Nanobody design against thioredoxin

The target was thioredoxin from Pseudomonadota: MITNLTQENFNSQVAKAPGTHVIRFWASWCKPCTMAQPIFMKVAQAMQAEAHFAEVNIDTQPDLARRFGIRSIPTVVVAKDGEAVDGSMGVVDQGTLKALVKRHLD

The starting nanobody, numbered sequentially along its chain, was: QVQLVESGGGLVQAGGSLRLSCAASRRFDANFRPAWFRQAPGKEREFVAKIPIFGDKTTYGDSVKGRFTISRDNAEYLVYLQMDSLKPEDTAVYYCAAHDLFGGKSDGGRGYYWGQGTQVTVSS

This is the structural model for those sequences.
């Protein structure tokens, strides 16, 4: 349902995969990330036919966090057809996250 | 405090080559992406090339496709523009730019940071 991204699978799952990819960046020590997780899960469940949902643990995947220039967490990045096209920093509600994703479908 | 510094411009005869460099004060990444633009006298600034930090879709303006090649170094603080088969129509100030997805989007600022530019002059 939500893909766990690593350096090993990033190219096949995101960089070279077509369509819209919604990626959250998180860590286990991050309390706001824990609060945002249920919101991300709900949006993923509702929209998994339209976009690919994934996550990156920045403690285990620091090179991916560096490639995305992640300076704070939680952060969501929307990637489309091999490019980062949008994102949000901080906790956002379900409607805001859905709207962010919908802007980059099709 | 973002700085982009171009170098490598100059005068060259038609058919010749130049290589431009851009040094950034901070690392390029998926949300801070390098590109080249140019502006000839009396014309609007025109897109030349961009290179992704992930993926493989290097993009060029139609007027330079096949003649120019954008590349970057492994440390991701430098981006290059190799310009071959130069024509007088390529005469312009060339600008390094960085598209900041989070920084320039919402406030009346630009989506791009810009260098000061380097002059390229192609004589016939």

All structures here were computed, and the effects on binding are estimates from those models that no experiment has tested.

Round 1. Asp29Tyr + Ala30Leu, both in CDR1, was expected to be a stronger binder than the starting design and became the template. Tyr29 kept the aspartate's contacts with target Phe68 and Gly69 and added Arg67. Leu30 preserved the alanine's backbone hydrogen bond to target Arg67 and its contact with Phe68, while also packing against Phe10 and Arg67. Nearby, binder Arg27 shifted from target Arg66 to Arg67, losing a hydrogen bond. The larger side chains probably covered this partly aromatic, helical surface better, although their separate contributions could not be told apart.

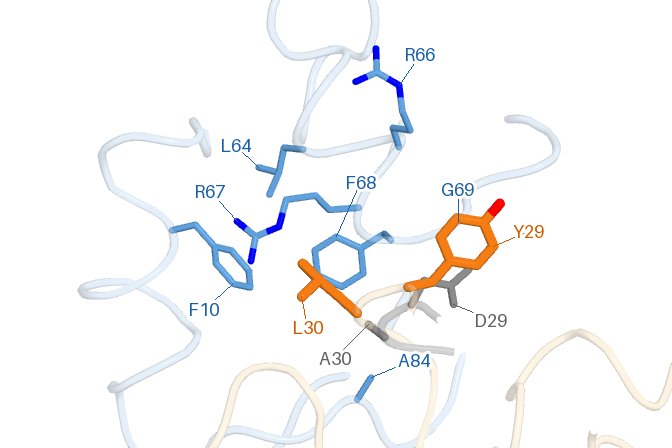
Asp29Tyr + Ala30Leu near target Phe10, Arg67, Phe68 and Gly69, with old side chains in gray, new ones in orange and target residues in blue. The close-ups each come from a single predicted structure, whose polar contacts are dashed; the text counts only contacts that most of the models share.

Round 2. Asn31Thr, also in CDR1, produced a design expected to be a much stronger binder, and it was carried forward. Asparagine had offered a hydrogen bond to the backbone of target Phe68. Threonine kept that bond and added packing against Phe68 and Val77, while binder Tyr29 lost its contact with Arg67. Threonine carries a hydroxyl and a methyl on the same carbon, which plausibly suited a spot where a polar backbone group lay beside nonpolar side chains.

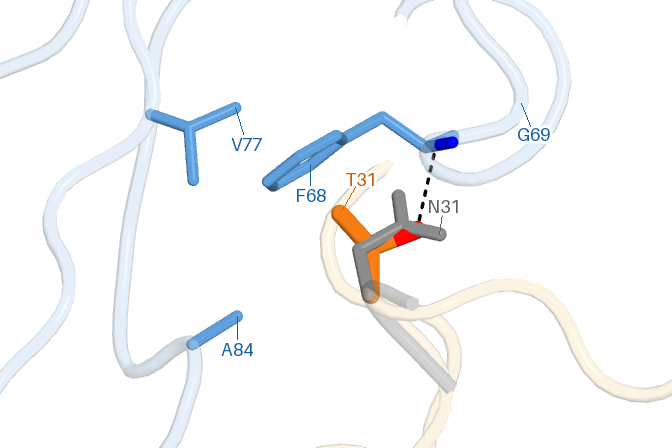
Asn31Thr with target Phe68, Gly69, Val77 and Ala84.

Round 3. With Leu30Arg, the nanobody was expected to be a far weaker binder, so the template stood. Leucine had rested against target Phe10, Arg67 and Phe68, whereas the arginine variant could not be placed reliably on the target. A likely reason was that the edit brought a long, positively charged side chain up to two phenyl rings and another arginine.

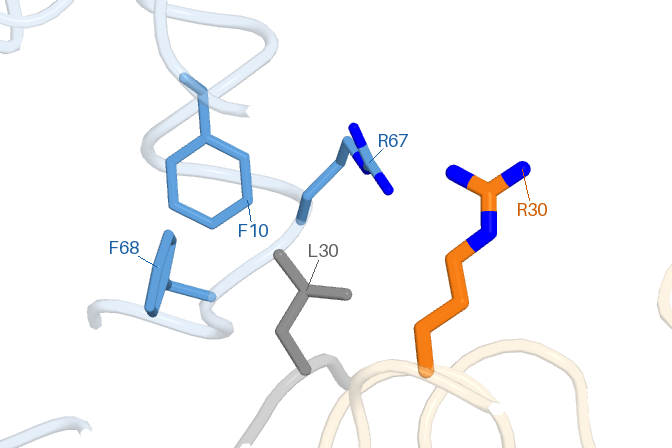
Leu30Arg laid onto the earlier design's pose, beside target Phe10, Arg67 and Phe68.

Round 4. Leu30Ala + Phe102Leu was expected to be a weaker binder and was not kept. Ala30 retained the backbone hydrogen bond and the contact with target Phe68 but gave up packing against Phe10 and Arg67. In CDR3, Phe102 had spread over target strand residues Thr75, Val77, Gly87, Ser88 and Met89. Of these, leucine reached only Thr75 and Gly87, though it formed a backbone hydrogen bond to Arg71. Both edits shrank a nonpolar side chain, and either or both could have caused the decline.

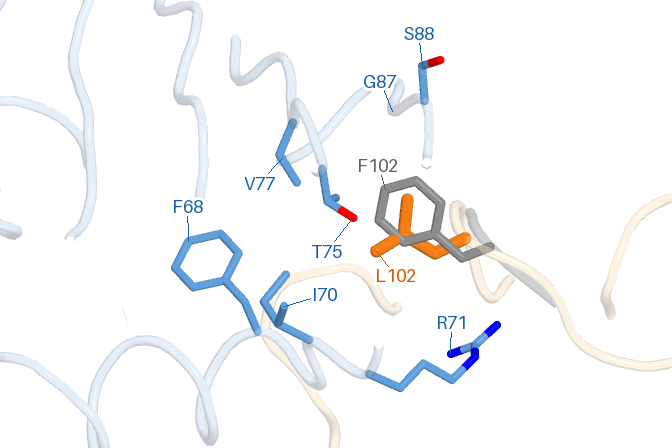
Phe102Leu with target Arg71, Thr75, Val77, Gly87 and Ser88.

Round 5. Phe54Leu, in CDR2, gave what was expected to be a stronger binder, and this became the template. Phenylalanine had touched target Phe10, Ala15, Ala79, Gly82, Glu83 and Ala84, and leucine kept all of these except Ala79. The contacts alone did not explain the gain. Perhaps the smaller, more flexible side chain settled more comfortably between the target's helix and strand.

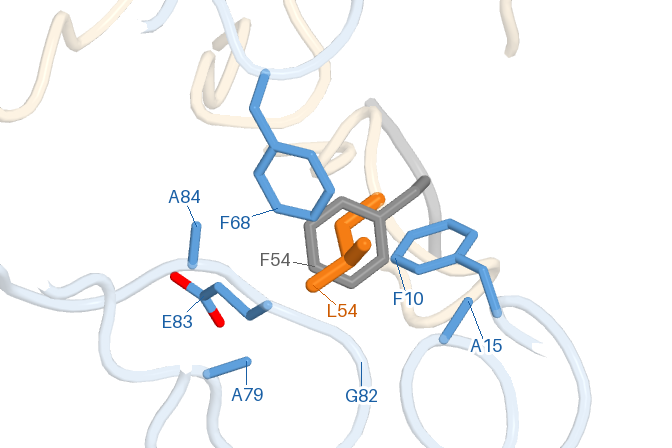
Phe54Leu among target Phe10, Ala15, Ala79, Gly82, Glu83 and Ala84.

Round 6. A much weaker binder was expected from Pro52Ser, and proline stayed. Both residues lay against target Glu83 at this CDR2 position, but other contacts changed: binder Thr31 lost its packing against Ala84, Arg33 lost its packing against Glu83, and Arg26 came near the like-charged target Arg71. Proline restricts the backbone, so it may have held CDR2 in a shape that also supported the neighboring CDR1.

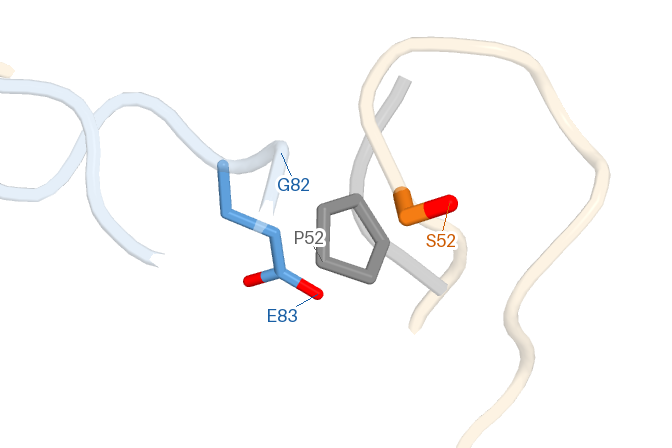
Pro52Ser beside target Gly82 and Glu83.

Round 7. Leu101Val was expected to bind about as well as the template, which remained in place. At this CDR3 position, valine touched the same target strand residues as leucine, namely Ala84, Val85 and Asp86. Binder Thr31 lost its packing against Phe68 without evident cost. This stretch of strand seemed to accept either branched aliphatic side chain.

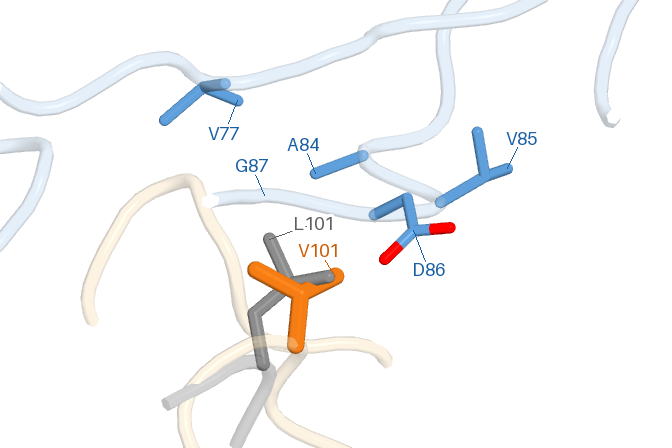
Leu101Val against target Ala84, Val85 and Asp86.

Round 8. Tyr29Leu + Lys57Thr was expected to be a far weaker binder, and neither edit was retained. Tyr29 had covered target Phe68 and Gly69, but leucine reached only Gly69, and binder Thr31 also lost its packing against Phe68. In CDR2, lysine and threonine at position 57 each merely grazed target Asp81. Poorer coverage of Phe68 was a plausible cause, but this round alone could not divide the loss between the edits.

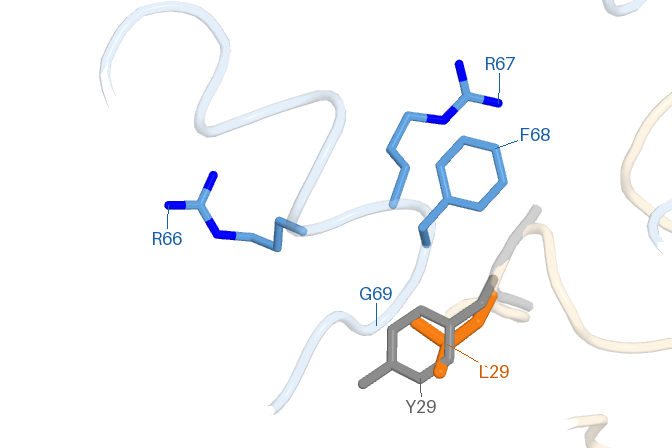
Tyr29Leu near target Arg67, Phe68 and Gly69.

Round 9. His99Tyr left the expected binding essentially unchanged and was not adopted. Neither side chain at this CDR3 position made lasting contact with the target. Elsewhere, binder Arg110 gained a salt bridge with target Asp86 and a hydrogen bond to the backbone of Gly87. These additions brought no clear predicted benefit, possibly because exposed polar groups must give up favorable interactions with water in order to pair.

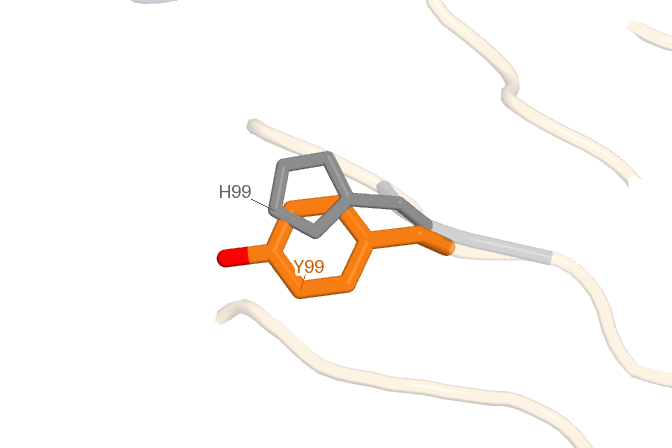
His99Tyr, with no target residue close enough to be drawn.

Round 10. On its own, Lys57Thr was expected to make the nanobody a weaker binder, so lysine was kept. Both side chains had only marginal contact with target Asp81, and the contacts did not account for the result. Lysine may have supplied a longer-range attraction to that acidic loop residue. The loss was smaller than in round 8, which suggested that Tyr29Leu had added a cost of its own there.

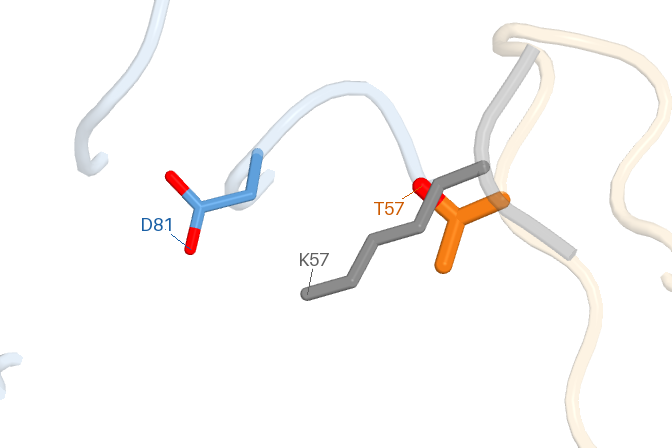
Lys57Thr near target Asp81.

Round 11. The Arg33Phe variant was expected to be a much weaker binder and was set aside. Arg33, in CDR1, had lain along target Glu83 and formed a salt bridge with it. With phenylalanine, no dependable arrangement of the complex emerged. The edit presumably removed an important charge pair and left a rigid, nonpolar ring facing the carboxylate.

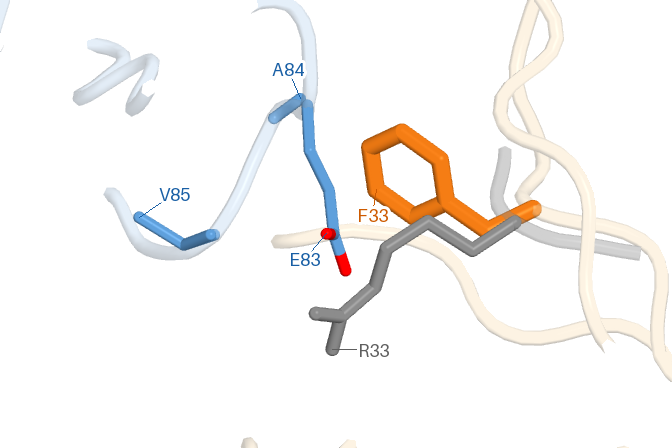
Arg33Phe laid onto the earlier design's pose, beside target Glu83, Ala84 and Val85.

Round 12. Asp100Phe was expected to yield a far weaker binder, leaving the template as it was. This CDR3 aspartate had no consistent contact with the target, yet its replacement left the binding mode uncertain. No lost contact explained this. Aspartate may have helped shape the loop that presented Leu101 and Phe102, or the bulky ring may have disturbed it.

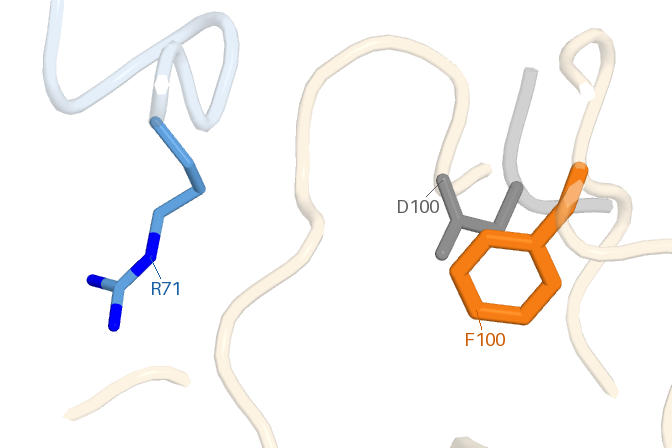
Asp100Phe near target Arg71.

Round 13. No real change in binding was expected from Arg110Lys, and the template kept its arginine. In CDR3, Arg110 had only brushed target Val85, and lysine made no persistent contact. The edit preserved the positive charge at a position that apparently contributed little directly, in keeping with the indifferent result when Arg110 gained contacts in round 9.

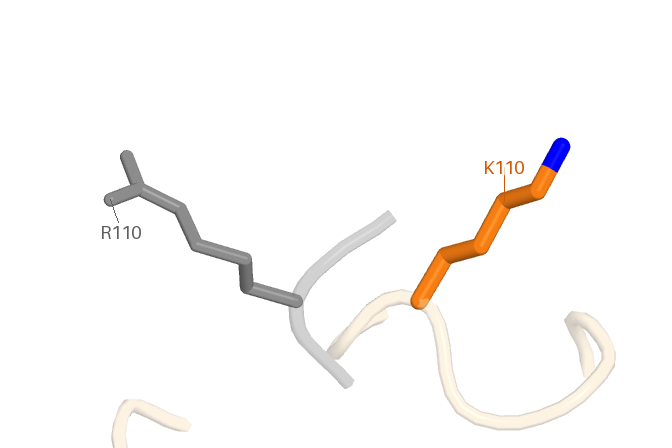
Arg110Lys with the old binder laid onto the new pose and no target residue close enough to be drawn.

Round 14. Thr31Val was expected to be a much weaker binder and was dropped. In the template, threonine hydrogen-bonded to the backbone of target Phe68 and packed against Phe68 and Ala84. The valine variant found no convincing position on the target. Valine has nearly the same shape but a methyl in place of the hydroxyl, which pointed to the hydrogen bond as the critical feature. Taken with round 2, this suggested that asparagine supplied the bond, valine could supply only packing, and threonine supplied both.

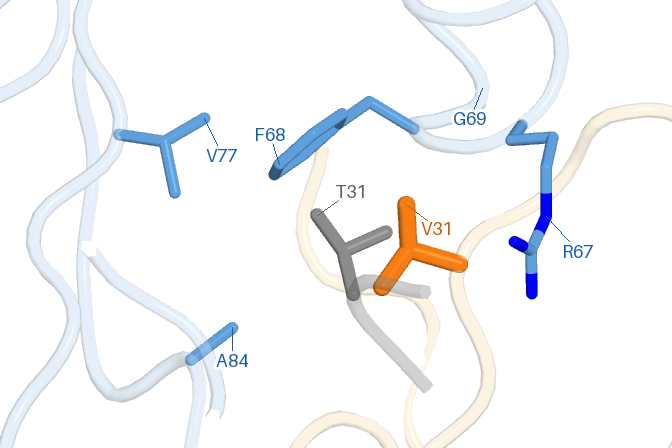
Thr31Val laid onto the earlier design's pose, near target Phe68, Val77 and Ala84.

Round 15. After Leu54Glu, the design was expected to be a far weaker binder, and leucine remained. Leu54 had nestled among target Phe10, Ala15, Gly82, Glu83 and Ala84, but the glutamate variant could not be modeled in a trustworthy complex. A carboxylate would probably have been partly buried in nonpolar surroundings and close to the negative charge of Glu83. Both phenylalanine and leucine had avoided those penalties.

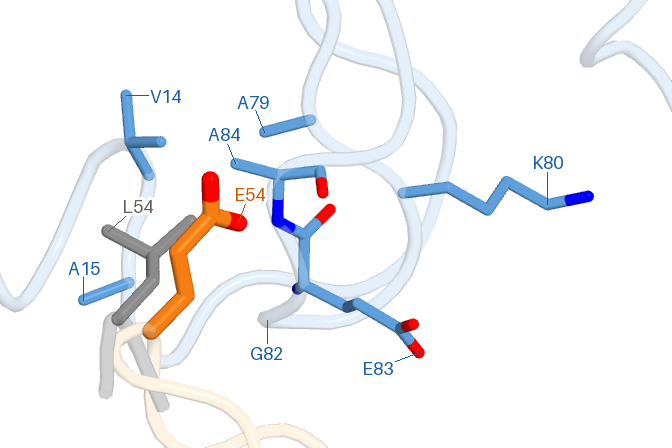
Leu54Glu laid onto the earlier design's pose, among target Ala15, Ala79, Gly82, Glu83 and Ala84.

Round 16. Phe102Asp was expected to make a much weaker binder and went no further. In the template, Phe102 covered target Thr75, Val77, Gly87 and Met89 and made a backbone hydrogen bond to Arg71. With aspartate, the placement of the nanobody became unreliable. A short, charged side chain was probably unable to cover this largely nonpolar patch of sheet, and the nearby Arg71 evidently did not compensate.

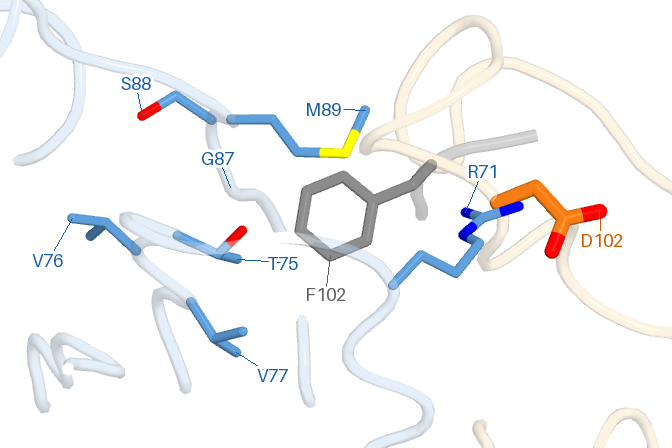
Phe102Asp laid onto the earlier design's pose, near target Arg71, Thr75, Val77, Gly87 and Met89.

Round 17. Gly103His was expected to be neither a stronger nor a weaker binder, so the template was unchanged. Glycine at this CDR3 position had made no stable contact. Histidine reached target Arg71, while binder Leu101 lost its contact with Ala84. There appeared to be room for a side chain here, but the new contact may simply have offset the lost one.

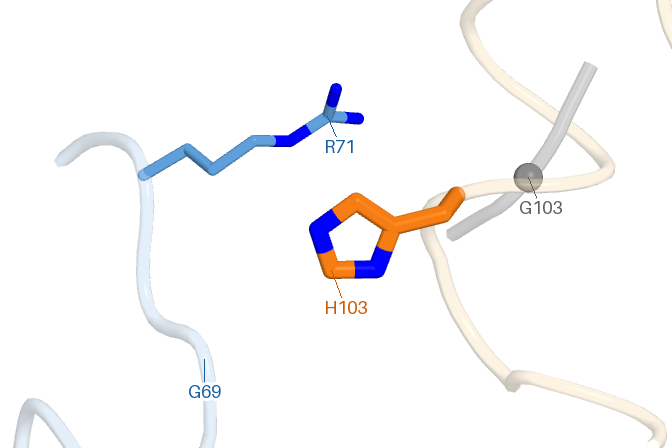
Gly103His near target Gly69 and Arg71.

The best design was the template from round 5, carrying Asp29Tyr + Ala30Leu + Asn31Thr + Phe54Leu. It was expected to be a much stronger binder than the starting nanobody, although confidence in its modeled interface was only moderate.

Its sequence was: QVQLVESGGGLVQAGGSLRLSCAASRRFYLTFRPAWFRQAPGKEREFVAKIPILGDKTTYGDSVKGRFTISRDNAEYLVYLQMDSLKPEDTAVYYCAAHDLFGGKSDGGRGYYWGQGTQVTVSS

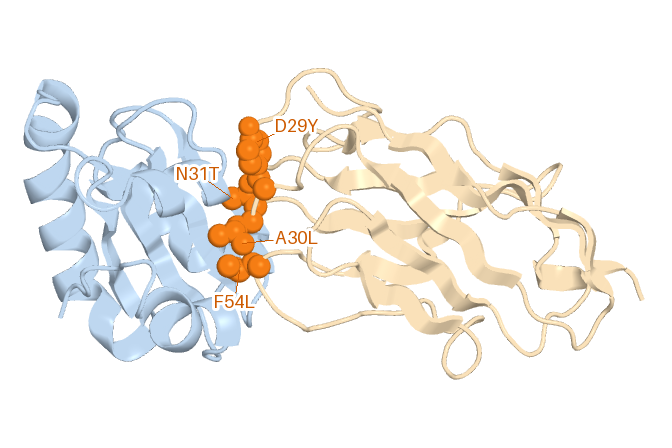
The whole final complex, with the target in pale blue, the binder in pale orange and the side chains that differ from the start as orange spheres.

The predictions favored a binder that covered the target's nonpolar surface with well-fitted side chains. Around target Phe10 and Phe68, they preferred tyrosine at binder position 29, leucine at 30 and, most clearly, threonine at 31, whose hydroxyl could bond to the Phe68 backbone. Position 54 did best with leucine, between target Phe10, Ala15 and Ala84. On the sheet, phenylalanine was the best-supported choice at 102, over Thr75, Val77 and Met89, while leucine or valine served at 101.

Charge was favored where it met a complementary partner, above all binder Arg33 with target Glu83. The final model also paired binder Lys50 with Glu83, Asp56 with Lys16 and Glu76 with Arg67, though these were never varied. Binder Pro52, Asp100 and, to a lesser degree, Lys57 appeared worth keeping despite little or no direct contact, whereas the edits tried at 99, 103 and 110 were tolerated without gain. The predictions argued against placing charges at 30, 54 or 102, removing the hydrogen-bonding group at 31, and giving up the positive charge at 33.